Scientist: The target is a bacterial protein region containing a DNA polymerase beta domain. Its sequence: MKTFNEIKKRLSEQKPILLKKYKVNRLGIFGSYVRGDQHQSSDLDVLIDYEDAPSLITLIELEYYLSEIVGVKVDLVTNKGIKPQLKDSIIKEVVYV

The starting nanobody, numbered sequentially rather than by an antibody scheme: QVQLQESGGGLVQAGGSLRLSCAASGRTFSIYLMGWFRQAPGTEREFVAAINWSDGTTYYADSVKGRFTISIDKAKNTVYLQMNSLKPEDTAVYYCAAKEEDSIRISFKYWGQGTQVTVSS

Modelled complex:
Amino acid sequence: MKTFNEIKKRLSEQKPILLKKYKVNRLGIFGSYVRGDQHQSSDLDVLIDYEDAPSLITLIELEYYLSEIVGVKVDLVTNKGIKPQLKDSIIKEVVYV
Amino acid sequence: QVQLQESGGGLVQAGGSLRLSCAASGRTFSIYLMGWFRQAPGTEREFVAAINWSDGTTYYADSVKGRFTISIDKAKNTVYLQMNSLKPEDTAVYYCAAKEEDSIRISFKYWGQGTQVTVSS
Repeated sequence: MKTFNEIKKRLSEQKPILLKKYKVNRLGIFGSYVRGDQHQSSDLDVLIDYEDAPSLITLIELEYYLSEIVGVKVDLVTNKGIKPQLKDSIIKEVVYV
Repeated sequence: QVQLQESGGGLVQAGGSLRLSCAASGRTFSIYLMGWFRQAPGTEREFVAAINWSDGTTYYADSVKGRFTISIDKAKNTVYLQMNSLKPEDTAVYYCAAKEEDSIRISFKYWGQGTQVTVSS
């Protein structure tokens, strides 16, 4: 099982590709991996920001790409797609890489 | 719970056509998007097409634009993929998928078993 610090390192190494290919300008981790209560079947919750919205296809490809890089299933969430009530709880725990 | 059942796959010659169907059952009122993915041997599953259940907006991968058409029949809870001008590169298992409206996630939650499409040269 990958640790939070190992996952954070792998994602940080991808920042140039995220900006250049996927137009993502910020990436954060939240949920069970940040709180330390993840288990073997836990998905990695990942929040992304962008200036111009990527296409649905680009977002699907990005989710698959990140899952491959970190070695666990990534559950991708866009900042602009979050309902306002959920946004507060996510922002409180998110760790940007 | 939503269950998805694909049909319409088979063997077809290059340049031919096939129409895939995917019937949804269960708690279908929660569906926001339905779509199709495909996976050829030794490759990752790739997006093909999707349709917004409420407003009919369609999305297509570049590799299928102009050749494939996605449509819905809301009365039958069924999505269709009309595949024209088929190429050997279109050979894959095609999966129907559905995504719920209240999901904050990009990923599709429900998946069918898949239907094989084989395009001979």

Where does it sit?

Colleague: On a largely hydrophobic patch of helices and strands, bordered by charged residues. Every structure and outcome here comes from a model, so they are plausible but untested predictions. Each variant is compared with the incumbent, the best design so far.

Scientist: Take Arg105Ser/Ile106Asn, in CDR3. Arg105 forms a salt bridge with target Asp75; Ile106 contacts target Leu59, Ile60 and Leu76, hydrogen-bonding to Leu76 backbone to backbone.

Colleague: It scores below the start, with no reliable placement. Small polar residues probably sacrifice both charge pairing and hydrophobic packing.

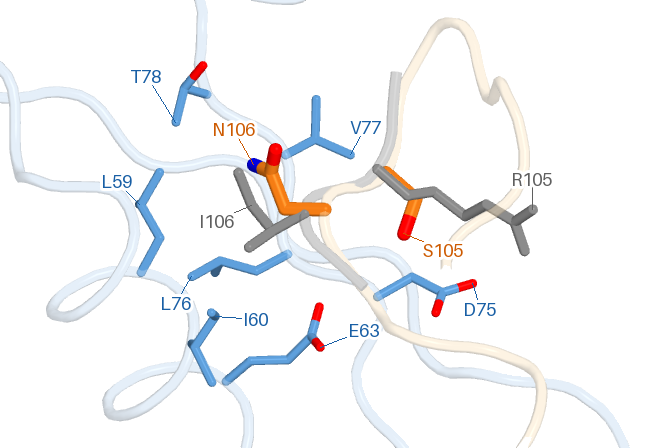
Arg105Ser/Ile106Asn near target Leu59, Asp75 and Leu76, with old side chains gray, new ones orange and target residues blue. Each close-up shows one of several predicted models, with close polar atoms joined by dashes; some don't hold up in repeat predictions, and the text doesn't count them.

Scientist: What about Asp102Leu/Ile104Trp, also in CDR3? Asp102 grazes target Lys83, and Ile104 rests on target Val77.

Colleague: That scores level with the start, which stays. Leu102 still grazes Lys83, while Trp104 adds target Gly81, Ile82 and Lys83. More contact brings no evident benefit.

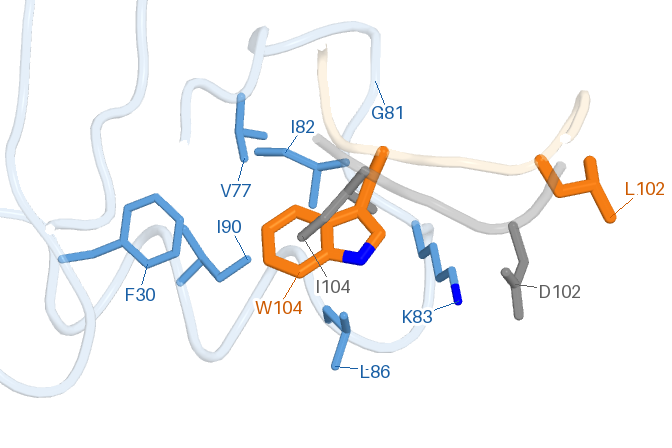
Asp102Leu/Ile104Trp near target Val77, Gly81, Ile82 and Lys83.

Scientist: And Leu33Tyr/Arg105Tyr? Leu33, in CDR1, lies against target Leu56; Arg105 has that salt bridge.

Colleague: This scores above the start and becomes the incumbent. Tyr33 keeps Leu56. Tyr105 covers target Asp75 and Val77 and hydrogen-bonds to target Asp45, while binder Asp102 gains a backbone hydrogen bond to Lys83. A hydroxyl-bearing ring may suit this mixed acidic and greasy surface, though either replacement could be responsible.

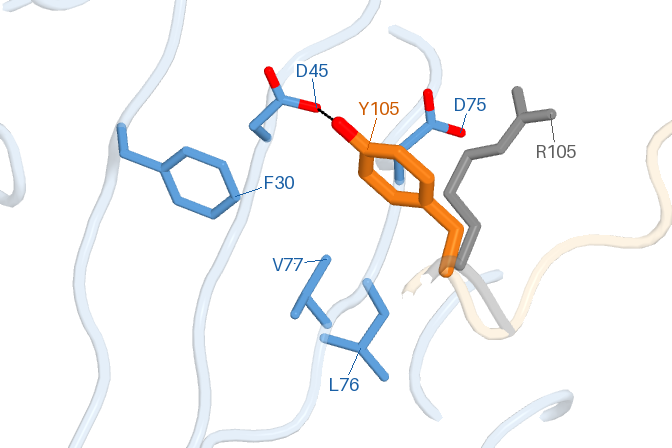
Arg105Tyr near target Asp45, Asp75 and Val77.

Scientist: Met34Ile changes a CDR1 residue with no stable target contact.

Colleague: It scores above the incumbent and is carried forward. Ile34 makes no stable contact either, so the interface offers no explanation; perhaps it steadies the nanobody's core.

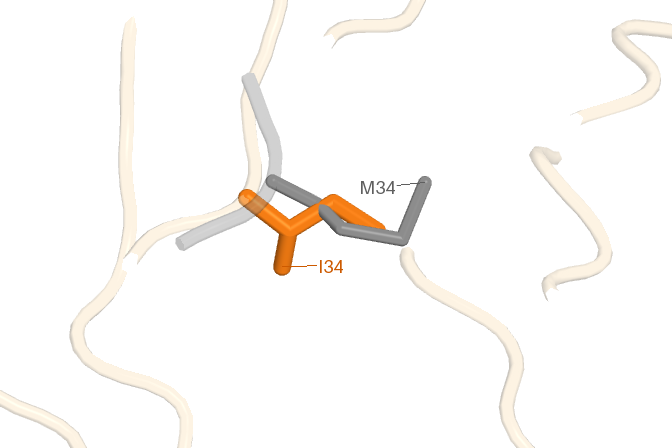
Met34Ile, with no target residue close enough to draw.

Scientist: Consider Tyr33Ser/Tyr105Phe. Those tyrosines touch the target at Leu56 and at Asp45, Asp75 and Val77, respectively.

Colleague: The pair scores far below the incumbent, and the model cannot place it confidently. Losing one ring and the other's hydrogen-bonding hydroxyl could both matter.

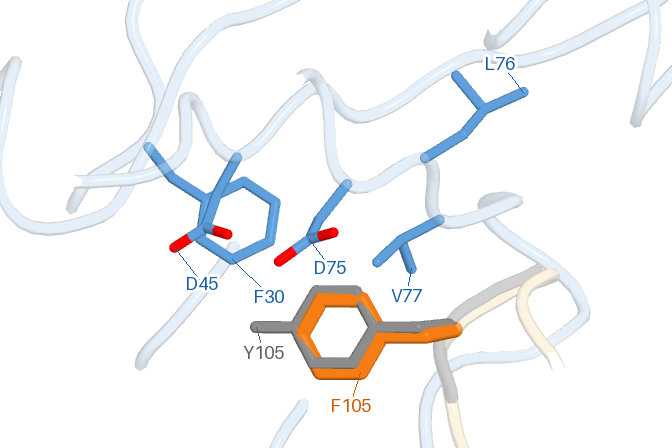
Tyr105Phe near target Asp45, Asp75 and Val77.

Scientist: How does Ile104Leu fare? Ile104 now nestles against target Val77, Lys83 and Leu86.

Colleague: It scores below the incumbent. Leu104 keeps Val77 but trades the others for Ile82, and binder Tyr105 stops packing against Asp45. With size unchanged, branching seems to matter.

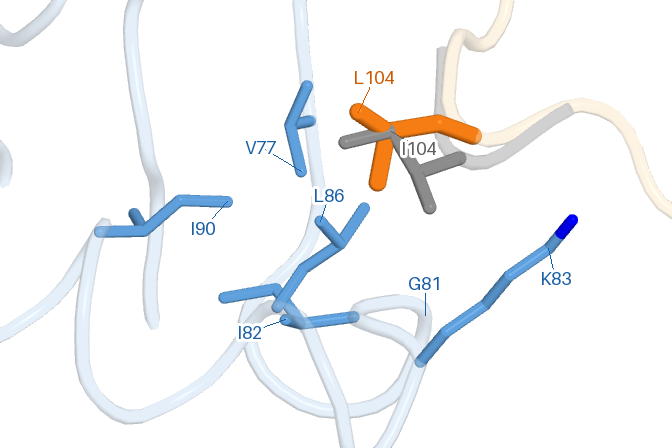
Ile104Leu near target Val77, Ile82, Lys83 and Leu86.

Scientist: Tyr59Asn/Ile104Trp? The binder's Tyr59, in CDR2, leans on target Leu56, and Ile104 has the same three partners.

Colleague: Here too the variant scores below the incumbent. Asn59 retains Leu56; Trp104 touches Val77, Gly81, Ile82 and Leu86. The binder loses Asp102's hydrogen bond and Tyr105's packing on Asp45. Bulk may shift the loop, but tryptophan was tolerated earlier, so Asn59 could be the cost.

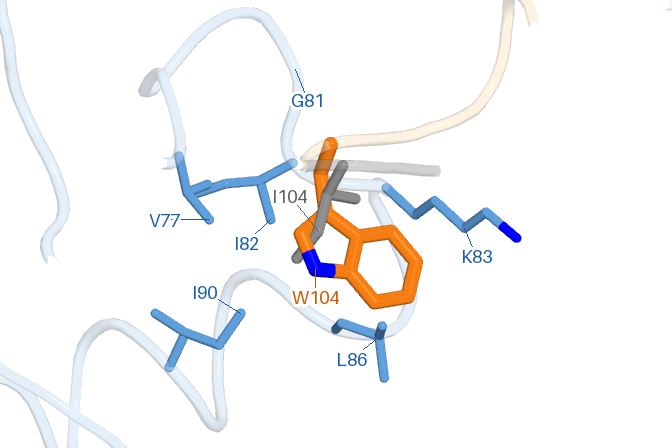
Ile104Trp near target Val77, Gly81, Ile82 and Leu86.

Scientist: What of Ile106Asp? Ile106 sits among target Leu59, Ile60, Leu76 and Thr78, with its backbone bond to Leu76.

Colleague: It scores far below the incumbent, without a dependable pose. Burying a charge among those mostly hydrophobic side chains is probably costly.

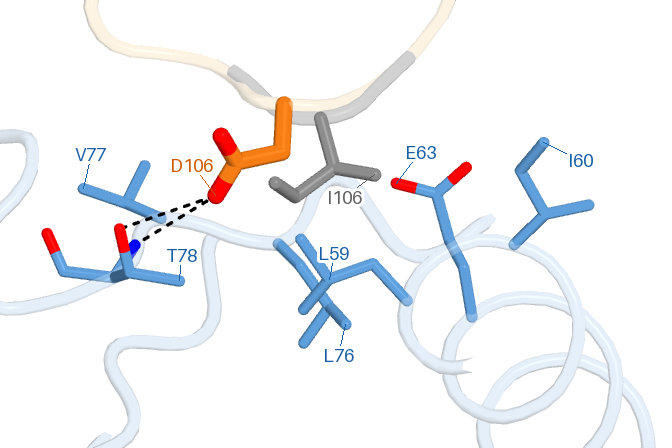
Ile106Asp near target Leu59, Ile60, Leu76 and Thr78.

Scientist: Ile104His/Ile106His replaces both isoleucines, which pack around target Val77 and Leu76, respectively.

Colleague: No convincing complex emerges, and it scores far below the incumbent. Flat, polar rings likely fit poorly where branched hydrocarbons sat.

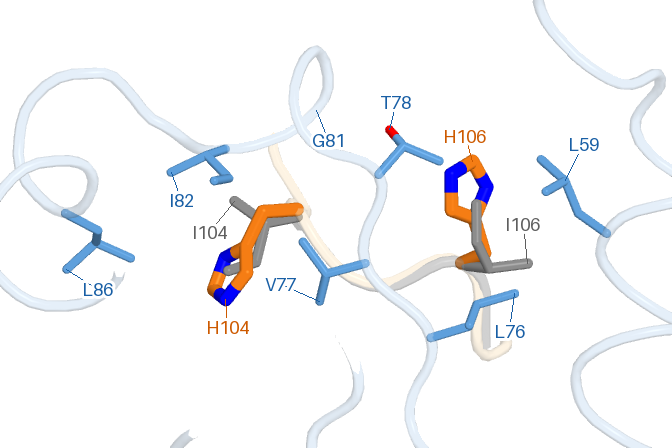
Ile104His/Ile106His near target Leu59, Leu76, Val77 and Leu86.

Scientist: Then Tyr33Phe/Ile104Asp, where Tyr33 meets target Leu56 and Ile104 meets Val77, Lys83 and Leu86?

Colleague: Again the variant scores far below the incumbent, its placement uncertain. A carboxylate beside Val77 and Leu86 is the likelier cause, though Phe33 isn't tested alone.

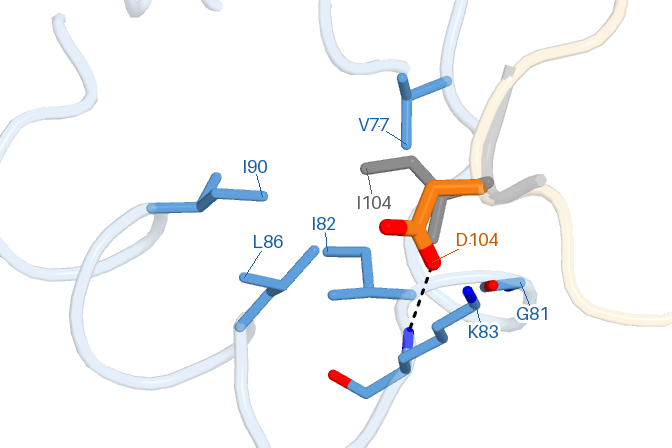
Ile104Asp near target Val77, Lys83 and Leu86.

Scientist: In Ile106Thr/Ser107Tyr, Ile106 starts out against target Leu59, Ile60, Leu76 and Thr78, and Ser107 hydrogen-bonds to target Glu63.

Colleague: This scores far below the incumbent and finds no settled pose. Threonine offers less hydrophobic surface, and tyrosine may be too large to preserve serine's bond.

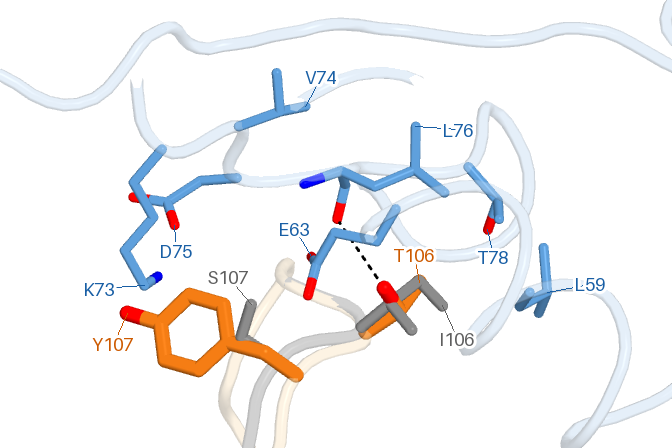
Ile106Thr/Ser107Tyr near target Leu59, Glu63 and Leu76.

Scientist: What happens with Glu100Ser/Glu101Arg, in CDR3? Glu100 has no lasting contact, and Glu101 only brushes target Lys83.

Colleague: It scores far above the incumbent and takes over. Ser100 and Arg101 touch no more than before, but binder Lys109 gains a salt bridge with target Asp75. Removing two negative charges and adding a positive one may suit the site's acidic residues, or reshape the loop.

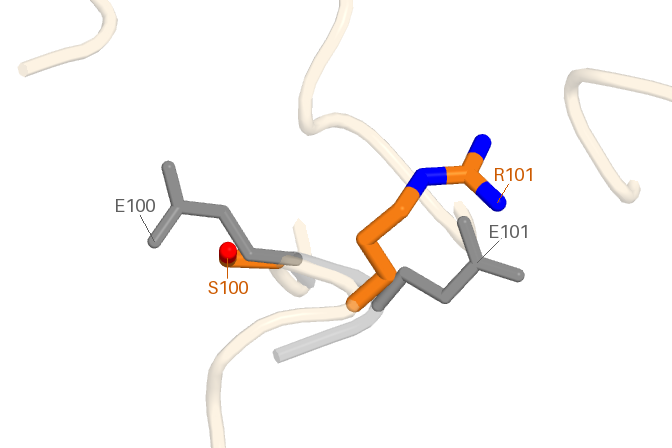
Glu100Ser/Glu101Arg, with no target residue close enough to draw.

Scientist: Try Ile104Phe/Tyr105Phe. Ile104 contacts target Val77, Lys83 and Leu86, and Tyr105 hydrogen-bonds to target Asp45.

Colleague: Against the new incumbent, it scores far below. Phe104 swaps Lys83 for target Ile82 and Ile90; Phe105 keeps its packing but loses the hydrogen bond. Both Phe105 variants fare badly, suggesting the hydroxyl matters, although neither isolates it.

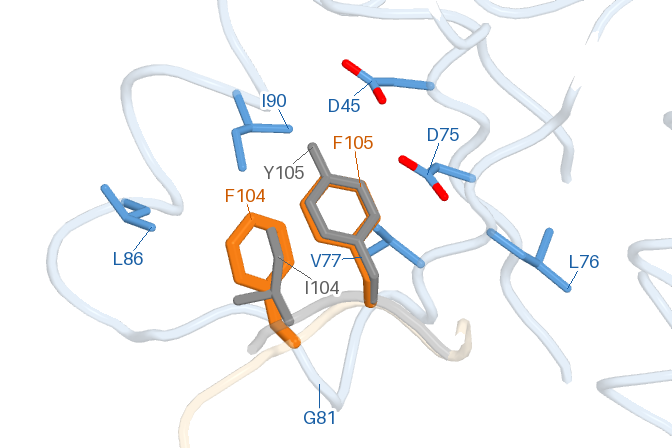
Ile104Phe/Tyr105Phe near target Asp45, Val77, Leu86 and Ile90.

Scientist: And Tyr105Trp/Lys109Arg? Tyr105 bonds to Asp45, while Lys109 pairs with Asp75 near the target's like-charged Lys73.

Colleague: That scores far below the incumbent. Arg109 keeps the salt bridge and avoids Lys73. Trp105 adds target Phe30 but lacks the Asp45 hydrogen bond, which may outweigh the extra packing.

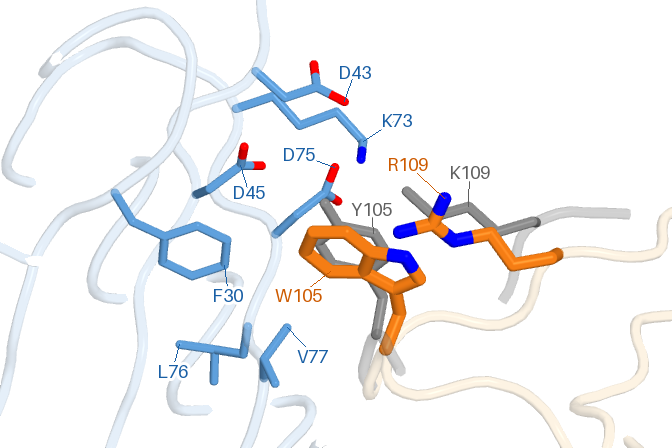
Tyr105Trp/Lys109Arg near target Phe30, Asp45, Lys73 and Asp75.

Scientist: Asp102Trp/Ile104Gly? Asp102 skims target Lys83, and Ile104 packs against Val77, Lys83 and Leu86.

Colleague: The combination scores far below the incumbent. Trp102 lies against Lys83, and Gly104 makes backbone hydrogen bonds with target Thr78 and Gly81. These apparently cannot replace isoleucine's packing, and glycine may loosen the loop.

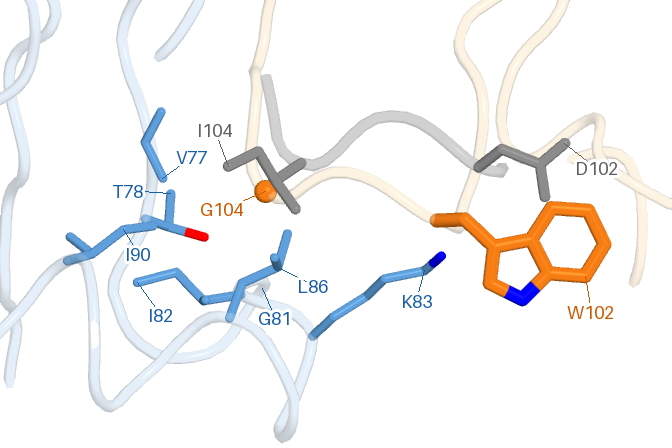
Asp102Trp/Ile104Gly near target Thr78, Gly81 and Lys83.

Scientist: Ile104Val removes one carbon from the side chain touching Val77, Lys83 and Leu86. What follows?

Colleague: It scores far below the incumbent. Val104 reaches only Val77, so isoleucine's length appears to count alongside its branching.

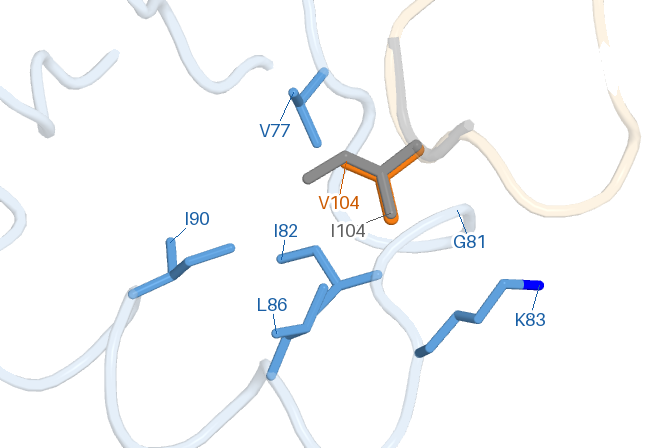
Ile104Val near target Val77, Lys83 and Leu86.

Scientist: How about Tyr59Leu/Ile104Leu? Binder Tyr59 now spans target Leu56 and Ile57, with Ile104 as before.

Colleague: This one scores below the incumbent. The binder's Leu59 keeps only Leu56, and Leu104 only Val77. Leu104 alone was unfavorable earlier, so the effect at position 59 is unclear.

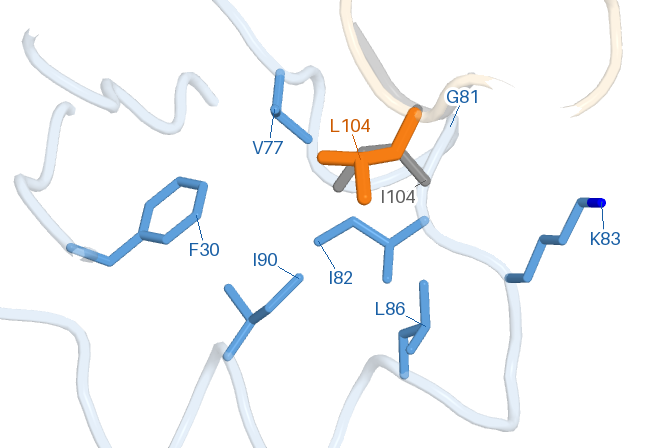
Ile104Leu near target Val77, Lys83 and Leu86.

Scientist: Phe108Trp enlarges a CDR3 residue that lightly touches target Leu56 and Ile60.

Colleague: It scores below the incumbent. Trp108 packs against both, but binder Lys109 loses its salt bridge to Asp75. The larger ring may displace its neighbor.

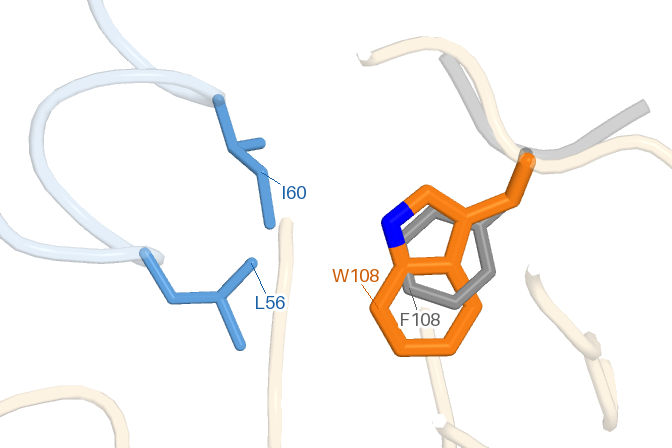
Phe108Trp near target Leu56 and Ile60.

Scientist: Which design is best overall?

Colleague: The one carrying Leu33Tyr/Met34Ile/Glu100Ser/Glu101Arg/Arg105Tyr. It scores far above the start, with moderate confidence in its predicted interface. Its sequence: QVQLQESGGGLVQAGGSLRLSCAASGRTFSIYYIGWFRQAPGTEREFVAAINWSDGTTYYADSVKGRFTISIDKAKNTVYLQMNSLKPEDTAVYYCAAKSRDSIYISFKYWGQGTQVTVSS

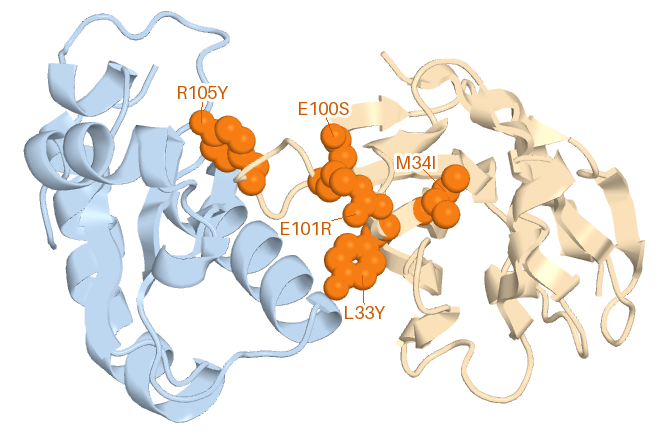
The final complex, with the target pale blue, the binder pale orange and side chains differing from the start as orange spheres.

Scientist: So what does this target want from a binder?

Colleague: The predictions favor a CDR3 with precisely fitting hydrophobic side chains: Ile104 against target Val77, Lys83 and Leu86, and Ile106 against target Leu59, Leu76 and Thr78, its backbone bonded to Leu76. Between them, they favor Tyr105, whose ring packs while it hydrogen-bonds to target Asp45. Binder Lys109 supplies a positive partner for target Asp75.

Outside that loop, the binder's Tyr33, Tyr59 and framework Phe37 and Phe47 cover the target's helical Leu56, Ile57 and Ile60. Positions with little contact count too: the predictions favor Ile34, and Ser100 with Arg101 over two glutamates. They argue against polar or charged residues at 104 and 106, shortening or rebranching Ile104, giving up Tyr105's hydroxyl, and adding bulk merely to gain contact.